Student: Which surface of this Ixodes hexosyltransferase does the minibinder cover?

Target: MFFIHSAAGHQVHRKVIRQFVGNAALSTAHDWTTVFFVGISKNRTASRAVQDEATKYGDVVILPYEDTYRNLTYKFVYGMKWTLEFCPSVKYIVKFDDDMVANLVRVVRYLRRLRASPGSEIHCYVWNRKTVHRETESPWYLPSDVYPRDTFPDYCSGRAIFFKSEALRRLYSASFCLPFHGIDDVYVTGDAALWAKDHWSGKGELTIAMLRCI

Starting binder: MSLAERLLDAEELDDDLFDAAIDEIERLFAKRKKDPDAETDPGELLALLLAIQYLDPDIDVDFPDDDDDGGGGIYSPEEAYEALRARRRARR

The two are predicted to dock like this:
Amino acid sequence: MFFIHSAAGHQVHRKVIRQFVGNAALSTAHDWTTVFFVGISKNRTASRAVQDEATKYGDVVILPYEDTYRNLTYKFVYGMKWTLEFCPSVKYIVKFDDDMVANLVRVVRYLRRLRASPGSEIHCYVWNRKTVHRETESPWYLPSDVYPRDTFPDYCSGRAIFFKSEALRRLYSASFCLPFHGIDDVYVTGDAALWAKDHWSGKGELTIAMLRCI
Amino acid sequence: MSLAERLLDAEELDDDLFDAAIDEIERLFAKRKKDPDAETDPGELLALLLAIQYLDPDIDVDFPDDDDDGGGGIYSPEEAYEALRARRRARR
């Protein structure tokens, strides 16, 4: 399943991705589904356009939250919920942002590697021990009363994340066990992954593996 | 007919179409660099890059040191553009 984070106003990006990544012949040949996860726009014209697009193509999921940068964590968590509810047979998730380029031959090759990996492994570009942003001017600002630690756990860059259905279920469940914050890739692949690792003894640990060496 | 539409209709990526596509991508990146605050149509750039990757999947992003399969096949527009520049040099 291609799990695509899209902004409400990015209809052109979705059209292009639908044509090349969501290509009907390739999707049938590989048994793929492409889904765009979009929040609610305050702009009524944009909101109607997304609703019309969803009706026309059937590949847009409009999630129950306002589509803002500070609400990206809701997009990720609600997207996982939707996937677990409506796609229970999904085996592989390829999450990427709607401004990314895909080489589908290379993606298919990587999915074979992911298939051989433990279901608890999350494959991405890993950020190690990044400092929490305490500057009020930062778009990633987190005050110490919201996030007491001075460094983030290791987390995935949100650009591209490859994982299996086991990791999907565990990340979603863990996301309700922590104080909420608006930095989605840190929240889901860092904080939730760490919580699941610490509290789910006797099962394979959720781990983050680099998509590339180094 | 736009260049992206010509790529969509193409069965193969011949040298003339490839050179035209990479020249347009260079123009769009140069426009972005000259005015980084300007709203560039990111859909046009994305369309060209995706169309080329669809027609020629052998164009890879080359990551130095210990690459086994590359970056899983998902790249930034900048990374994809650098791969195209490398391929153009190799074709000559």
């Amino acid at each position: 399943m291609f799990f695509i984070h899209s902004a409400a106003g990015h209809q052109v990006h979705r059209k292009v991705i639908r044509q090349f990544v969501g290509n009907a012949a390739l999707s049938t040949a590989h048994d793929w589904t492409t889904v765009f996860f979009v929040g609610i726009s305050k702009n009524r014209t944009a909101s109607r356009a997304v609703q019309d697009e969803a009706t026309k193509y059937g590949d847009v999921v409009i999630l129950p939250y306002e589509d803002t940068y500070r609400n990206l964590t809701y997009k990720f968590v609600y997207g996982m919920k939707w996937t677990l509810e409506f796609c229970p047979s999904v085996k592989y998730i390829v999450k990427f942002d709607d401004d990314m380029v895909a080489n589908l031959v290379r993606v298919v090759r990587y999915l074979r590697r992911l298939r051989a990996s433990p279901g608890s492994e999350i494959h991405c570009y890993v950020w190690n021990r990044k400092t929490v942003h305490r500057e009020t001017e930062s778009p990633w600002y987190l005050p110490s009363d919201v996030y007491p630690r001075d460094t983030f756990p290791d987390y995935c860059s949100g650009r591209a994340i490859f994982f299996k259905s086991e990791a999907l279920r565990r990340l979603y469940s863990a996301s309700f066990c922590l104080p909420f914050h608006g930095i989605d890739d840190v929240y889901v692949t860092g904080d939730a992954a760490l919580w699941a690792k610490d509290h789910w003894s006797g099962k394979g640990e959720l781990t983050i593996a680099m998509l590339r060496c180094i | 007919m736009s260049l992206a539409e010509r790529l969509l209709d193409a069965e193969e990526l011949d040298d003339d179409l490839f050179d035209a596509a990479i020249d347009e991508i260079e123009r769009l990146f140069a426009k972005r660099k000259k005015d980084p605050d300007a709203e560039t149509d990111p859909g046009e750039l994305l369309a060209l890059l995706l169309a080329i990757q669809y027609l020629d999947p052998d164009i890879d992003v080359d990551f130095p040191d210990d690459d086994d399969d590359g970056g899983g096949g998902i790249y930034s527009p900048e990374e994809a553009y650098e791969a195209l520049r490398a391929r153009r040099r190799a074709r000559r």

Tutor: A largely nonpolar patch, running from the target's helical Val16, Ile17 and Phe20 to its loop around Val101 and Asn103, with arginines nearby. The binder covers it mainly with helix 3 and the following loop. Every structure and outcome here is a computed estimate, not a measurement.

Student: The starting binder is our running best. Its helix 3 Leu50 touches target Val16, Ile17, Phe20, Val101 and Ala102, and its Gln53 hydrogen-bonds to target Asn103. What's the verdict on L50A+Q53F+S76P: help, hindrance or neither?

Tutor: Neither, by prediction. Ala50 keeps only Phe20, but Phe53 rests against Val101 and Asn103, perhaps compensating.

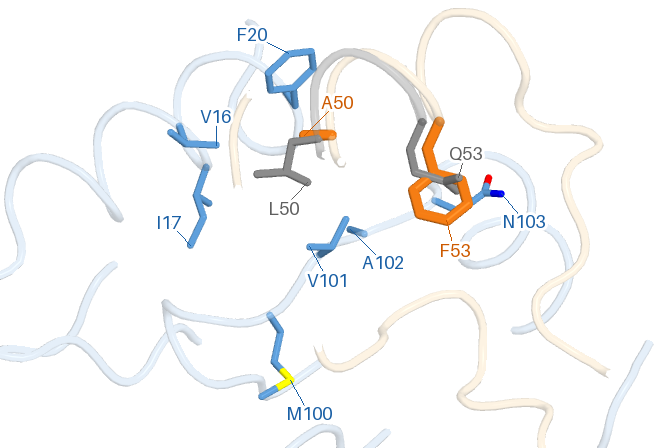
L50A and Q53F near Phe20, Val101 and Asn103, with old side chains gray, new ones orange and target residues blue. Throughout, dashed lines are the polar contacts of just the one model drawn; a bond that most other predictions lack is treated as absent in the text.

Student: Beside Leu50, binder Ala51 touches target Phe20. Before I order L50K+A51K+G71A, does it hurt binding?

Tutor: Yes, predicted binding suffers badly. No reliable pose emerges, plausibly because two charges meet a greasy surface.

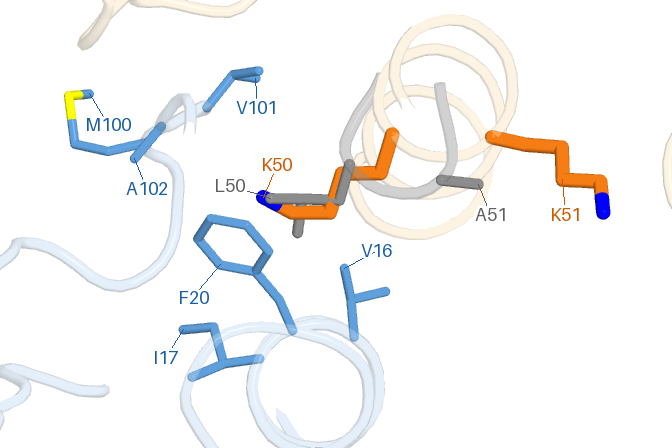
L50K and A51K near target Val16, Ile17 and Phe20.

Student: Binder Ala51 and Tyr54 both touch target Phe20, while binder Tyr75 pairs backbones with target Val101. Up, down or flat for A51Q+Y54L+F63D+Y75H?

Tutor: Far down, as modelled. Placement is uncertain; disturbing two Phe20 partners may contribute.

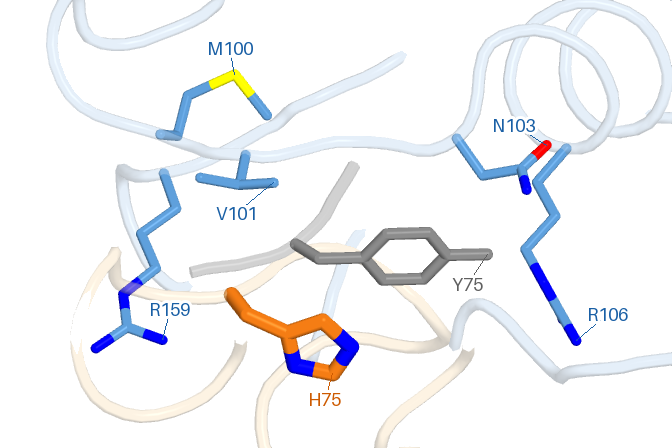
Y75H near target Met100 and Val101.

Student: Binder Leu8, in helix 1, touches target Gln19 and Phe20; Leu46 touches His13, Ile17 and Asp99; Glu79 forms a salt bridge with Arg159. Should I prioritize L8I+L46V+E79D?

Tutor: No, expected binding falls sharply. Ile8 keeps its partners, but Val46 retains only Asp99 and Asp79 loses the bridge. The shorter side chains probably cannot reach.

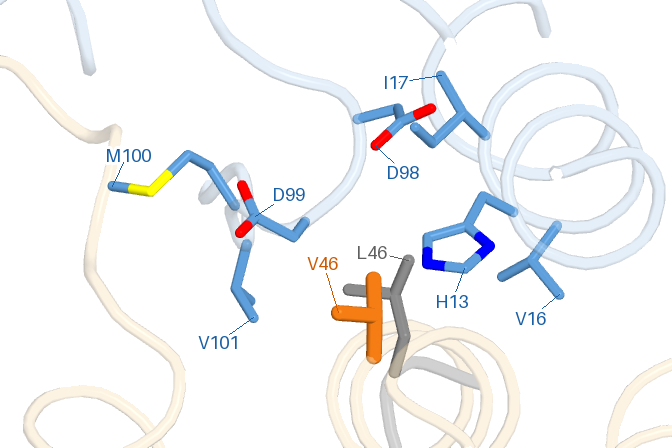
L46V near target His13, Ile17 and Asp99.

Student: Binder Ile59 and Tyr75 make backbone bonds to target Asn103 and Val101, and Ala80 touches Val101. Is I59L+D65E+Y75E+A80L stronger than the running best?

Tutor: No, it is predicted to be far weaker, without a dependable pose. Glutamate may suit the surroundings of Val101 poorly.

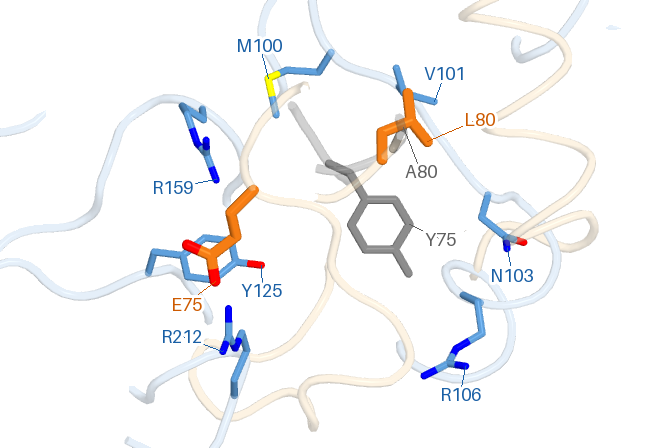
Y75E and A80L near target Met100, Val101 and Arg159.

Student: L8E+A51N+E79R replaces two partners of target Phe20 and the acid facing Arg159. Your verdict?

Tutor: A large predicted hindrance. The model cannot place it confidently. Polar groups beside Phe20 and arginine facing arginine could both be costly.

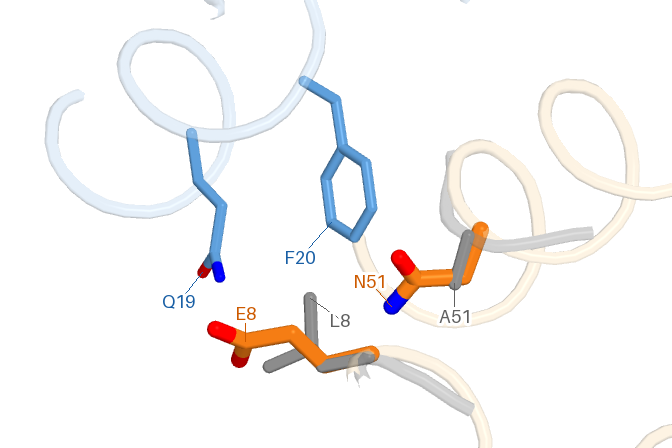
L8E and A51N near target Gln19 and Phe20.

Student: L50A+A51F+P77F changes two more side chains lying against target Phe20, plus a proline grazing Val101. Does binding suffer?

Tutor: Yes, severely in the prediction, and the pose is unresolved. An earlier design tolerates Ala50, so suspicion falls on the phenylalanines, perhaps through crowding.

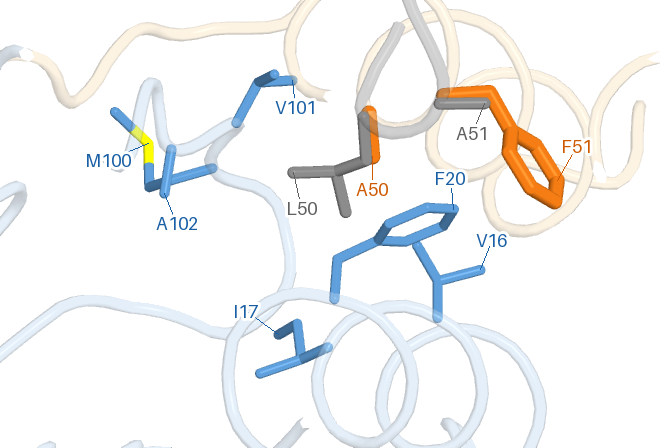
L50A and A51F near target Val16 and Phe20.

Student: Binder Leu50 occupies the nonpolar patch, Asp60 pairs with target Arg106, and Phe63 has no steady partner. Which way does L50I+D60S+F63Y move binding?

Tutor: Predicted binding is flat. Ile50 keeps just Phe20 and Val101, Ser60 hydrogen-bonds to Arg106, and Tyr63 reaches Arg212 and Cys213. Gains may offset losses.

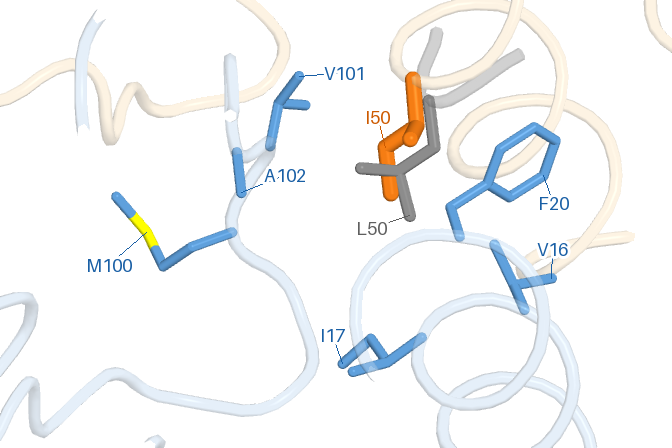
L50I near target Phe20 and Val101.

Student: Binder Leu8 and Leu50 share target Phe20, and Ala80 meets Val101. Does L8V+L50K+A80I deserve priority?

Tutor: No, modelled binding falls. The binder shifts: Val8 loses contact, Lys50 keeps only Phe20, and Ile80 still touches Val101. Burying lysine is probably unfavorable.

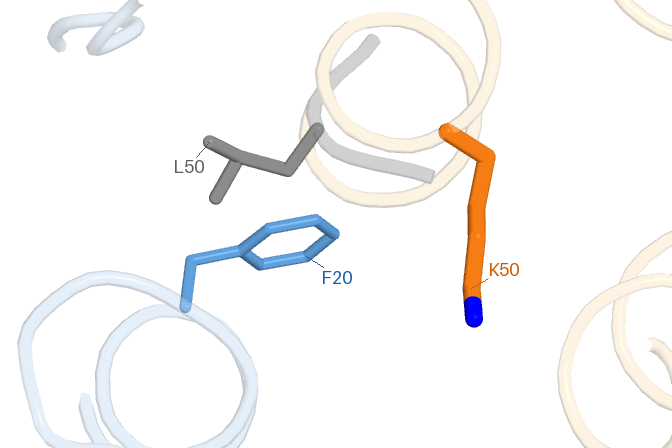
L50K beside target Phe20.

Student: Binder Leu8 touches target Gln19 and Phe20, Leu46 sits by His13, and Asp68 brushes Cys213. Is L8F+L46W+D68E stronger?

Tutor: No, weaker by prediction. Phe8 keeps Phe20, and Trp46 meets His13, Val16 and Asp99, but binder Tyr54 leaves Phe20 and Gln53 loses its hydrogen bond. The bulky rings may displace helix 3.

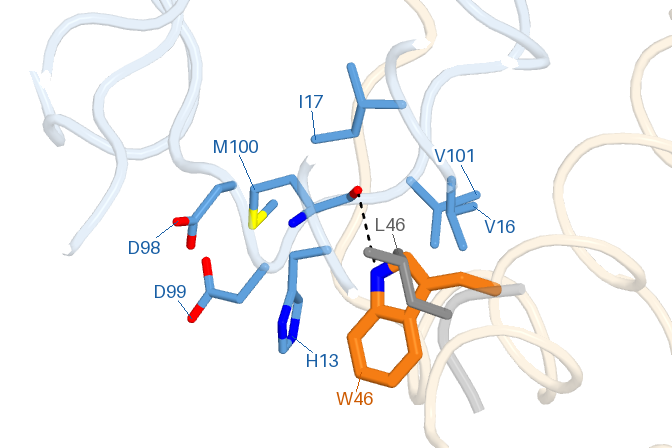
L46W near target His13, Val16 and Asp99.

Student: In the binder's loop, Asp69 and Gly70 only skim the target, while Tyr75 bonds to its Val101. Is D69E+G70Y+Y75M a help or a hindrance?

Tutor: A predicted hindrance. Glu69's backbone bonds to Arg113, Tyr70 touches Leu211 and Arg212, and Met75 keeps the backbone bond. Some contacts elsewhere vanish, but the cause is unclear.

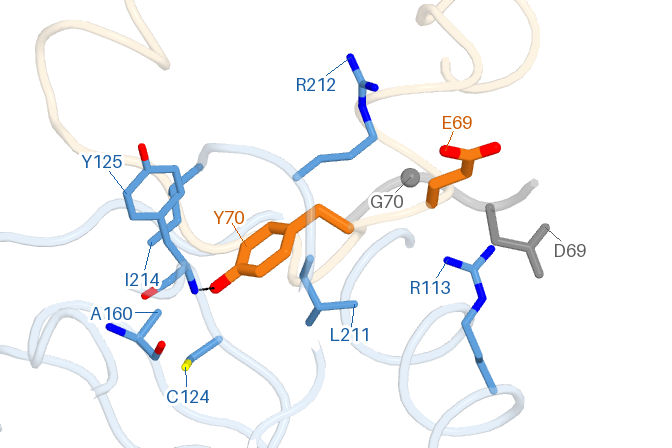
G70Y and D69E near target Arg113, Leu211 and Arg212.

Student: Binder Leu8 and Tyr54 touch target Phe20, and Gly43 lies close to Val12, His13 and Val16. Would ordering L8P+G43Y+Y54I cost me binding?

Tutor: Yes, the expected loss is large, with no trustworthy pose. Proline may disrupt helix 1, and Tyr43 may lack room.

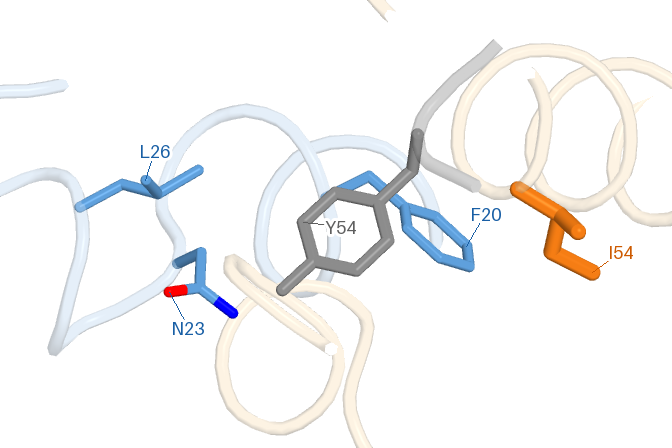
Y54I near target Phe20.

Student: Binder Ala4 has no steady partner, Leu50 sits in the nonpolar patch, and Gln53 bonds to target Asn103. Up, down or flat for A4V+L50Y+Q53V?

Tutor: Up in the prediction, making this the running best. Tyr50 keeps leucine's partners, adds Val21 and Met100, and hydrogen-bonds to the backbone of Met100 and Ala102. Val53 touches Val101 and Asn103; Val4 stays clear. Tyrosine probably fills the site while satisfying its polar backbone, though no design isolates it.

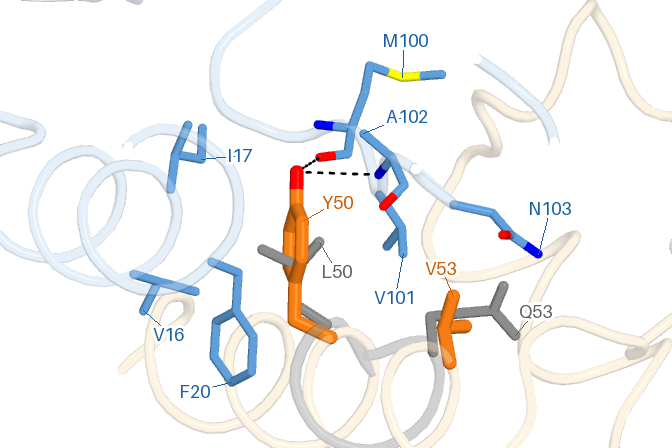
L50Y and Q53V near target Phe20, Met100, Ala102 and Asn103.

Student: Binder Ile74 nestles among target Phe96, Met100, Ala102, Val107, Ala160 and Phe162. Leu8 touches Phe20, and Asp65 bonds to Tyr125. Should I prioritize L8E+D65L+D67E+I74Q?

Tutor: No, computed binding falls steeply. Gln74 retains only the two alanines, and Leu65 loses contact. Glu8 and Glu67 hydrogen-bond to Gln19 and Tyr125, apparently too little to repay putting an amide in a greasy pocket.

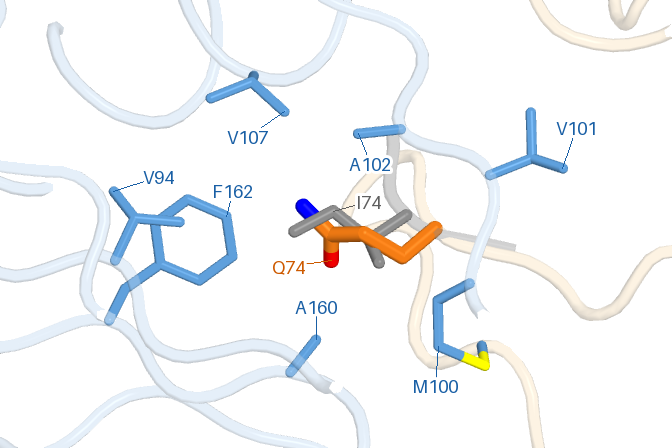
I74Q near target Met100, Ala102, Ala160 and Phe162.

Student: Binder Pro42 grazes target His13, while Asp62 and Asp68 lack steady partners. Is P42E+D62I+D68E stronger than the running best?

Tutor: Yes, it is predicted stronger and takes over. Glu42 rests against His13, Glu68 brushes Arg212, Ile62 stays clear, and binder Asp58 gains a salt bridge to Arg106. Removing proline may steady helix 3, but the contacts don't settle the reason.

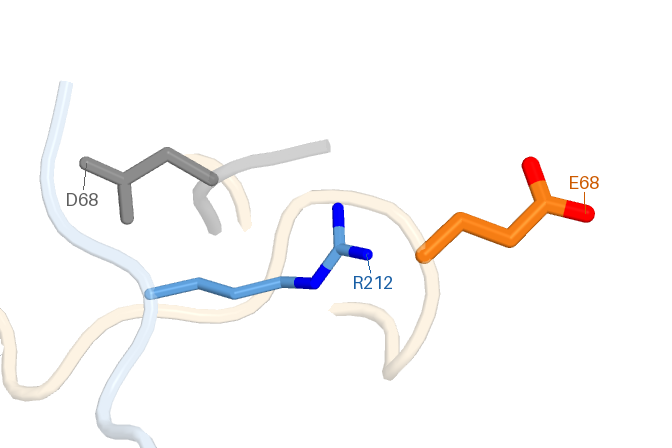
D68E near target Arg212.

Student: Binder Tyr50 spans the patch, Val53 touches target Asn103, and Tyr75 lies against Val101. Your verdict on Y50L+V53G+D65N+Y75G?

Tutor: A major hindrance, as modelled, with placement uncertain. Leucine cannot make tyrosine's hydrogen bonds, and the glycines probably remove packing and loosen the backbone.

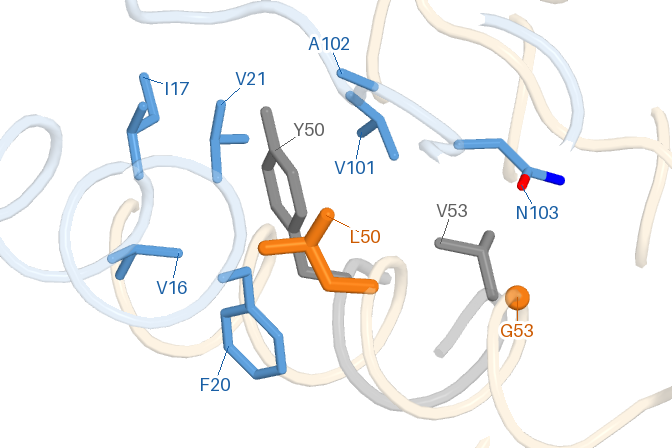
Y50L and V53G near target Phe20, Val101 and Asn103.

Student: Binder Glu39 skims target Gly9 and Val12, Ser76 touches Met100, Pro77 grazes Val101, and Ala80 now lacks a steady partner. Does E39L+S76T+P77L+A80I hurt binding?

Tutor: No, it is predicted to help and becomes the running best. Leu39 meets His10, Thr76 keeps Met100, Leu77 stays peripheral, and Ile80 reaches Val101. Extra edge packing may explain it, though A80I also appears in a weaker design, so its value may depend on context.

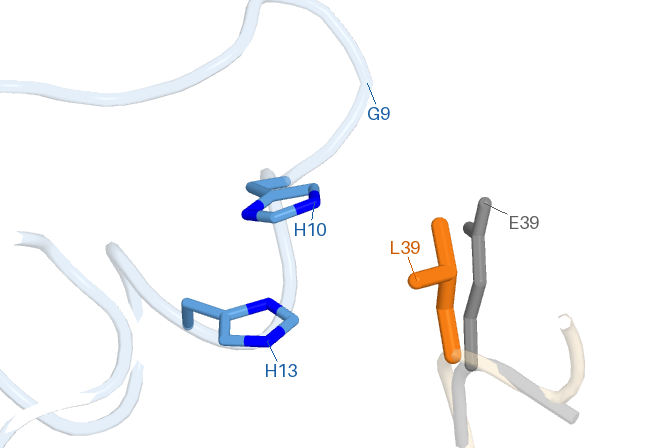
E39L near target Gly9, His10 and His13.

Student: Which design is best overall?

Tutor: That one, combining A4V+L50Y+Q53V, P42E+D62I+D68E and E39L+S76T+P77L+A80I. Its interface is confidently modelled, and its predicted binding is far better than the starting binder's.

Final binder: MSLVERLLDAEELDDDLFDAAIDEIERLFAKRKKDPDALTDEGELLALLYAIVYLDPDIDVIFPDDDEDGGGGIYTLEEIYEALRARRRARR

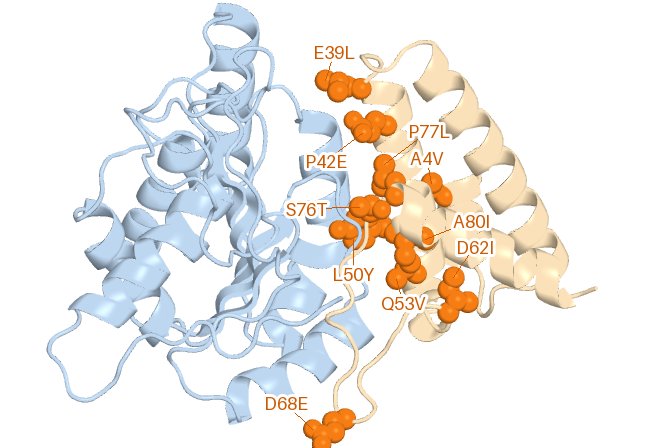
The final complex, with the target pale blue, the binder pale orange and side chains that differ from the start as orange spheres.

Student: So what does this target want?

Tutor: The predictions favor two binder anchors: Tyr50, combining a ring against the nonpolar patch with hydrogen bonds to the target's backbone, and Ile74 in the hydrophobic pocket by target Phe96 and Phe162. Around target Phe20 they favor keeping Leu8, small Ala51 and aromatic Tyr54, with medium-sized Leu46 nearby.

In the loop, they favor retaining Tyr75 and the backbone bonds from binder Gly73 and Tyr75 to target Asn103 and Val101. At the edges, binder Glu79 suits target Arg159, and binder Asp60 suits Arg106, although serine is tolerated there.

They disfavor lysine at binder position 50, larger residues at 51, a polar residue at 74, and shortening or reversing the acid at 79. Because the edits come in groups, each single-position preference remains an inference.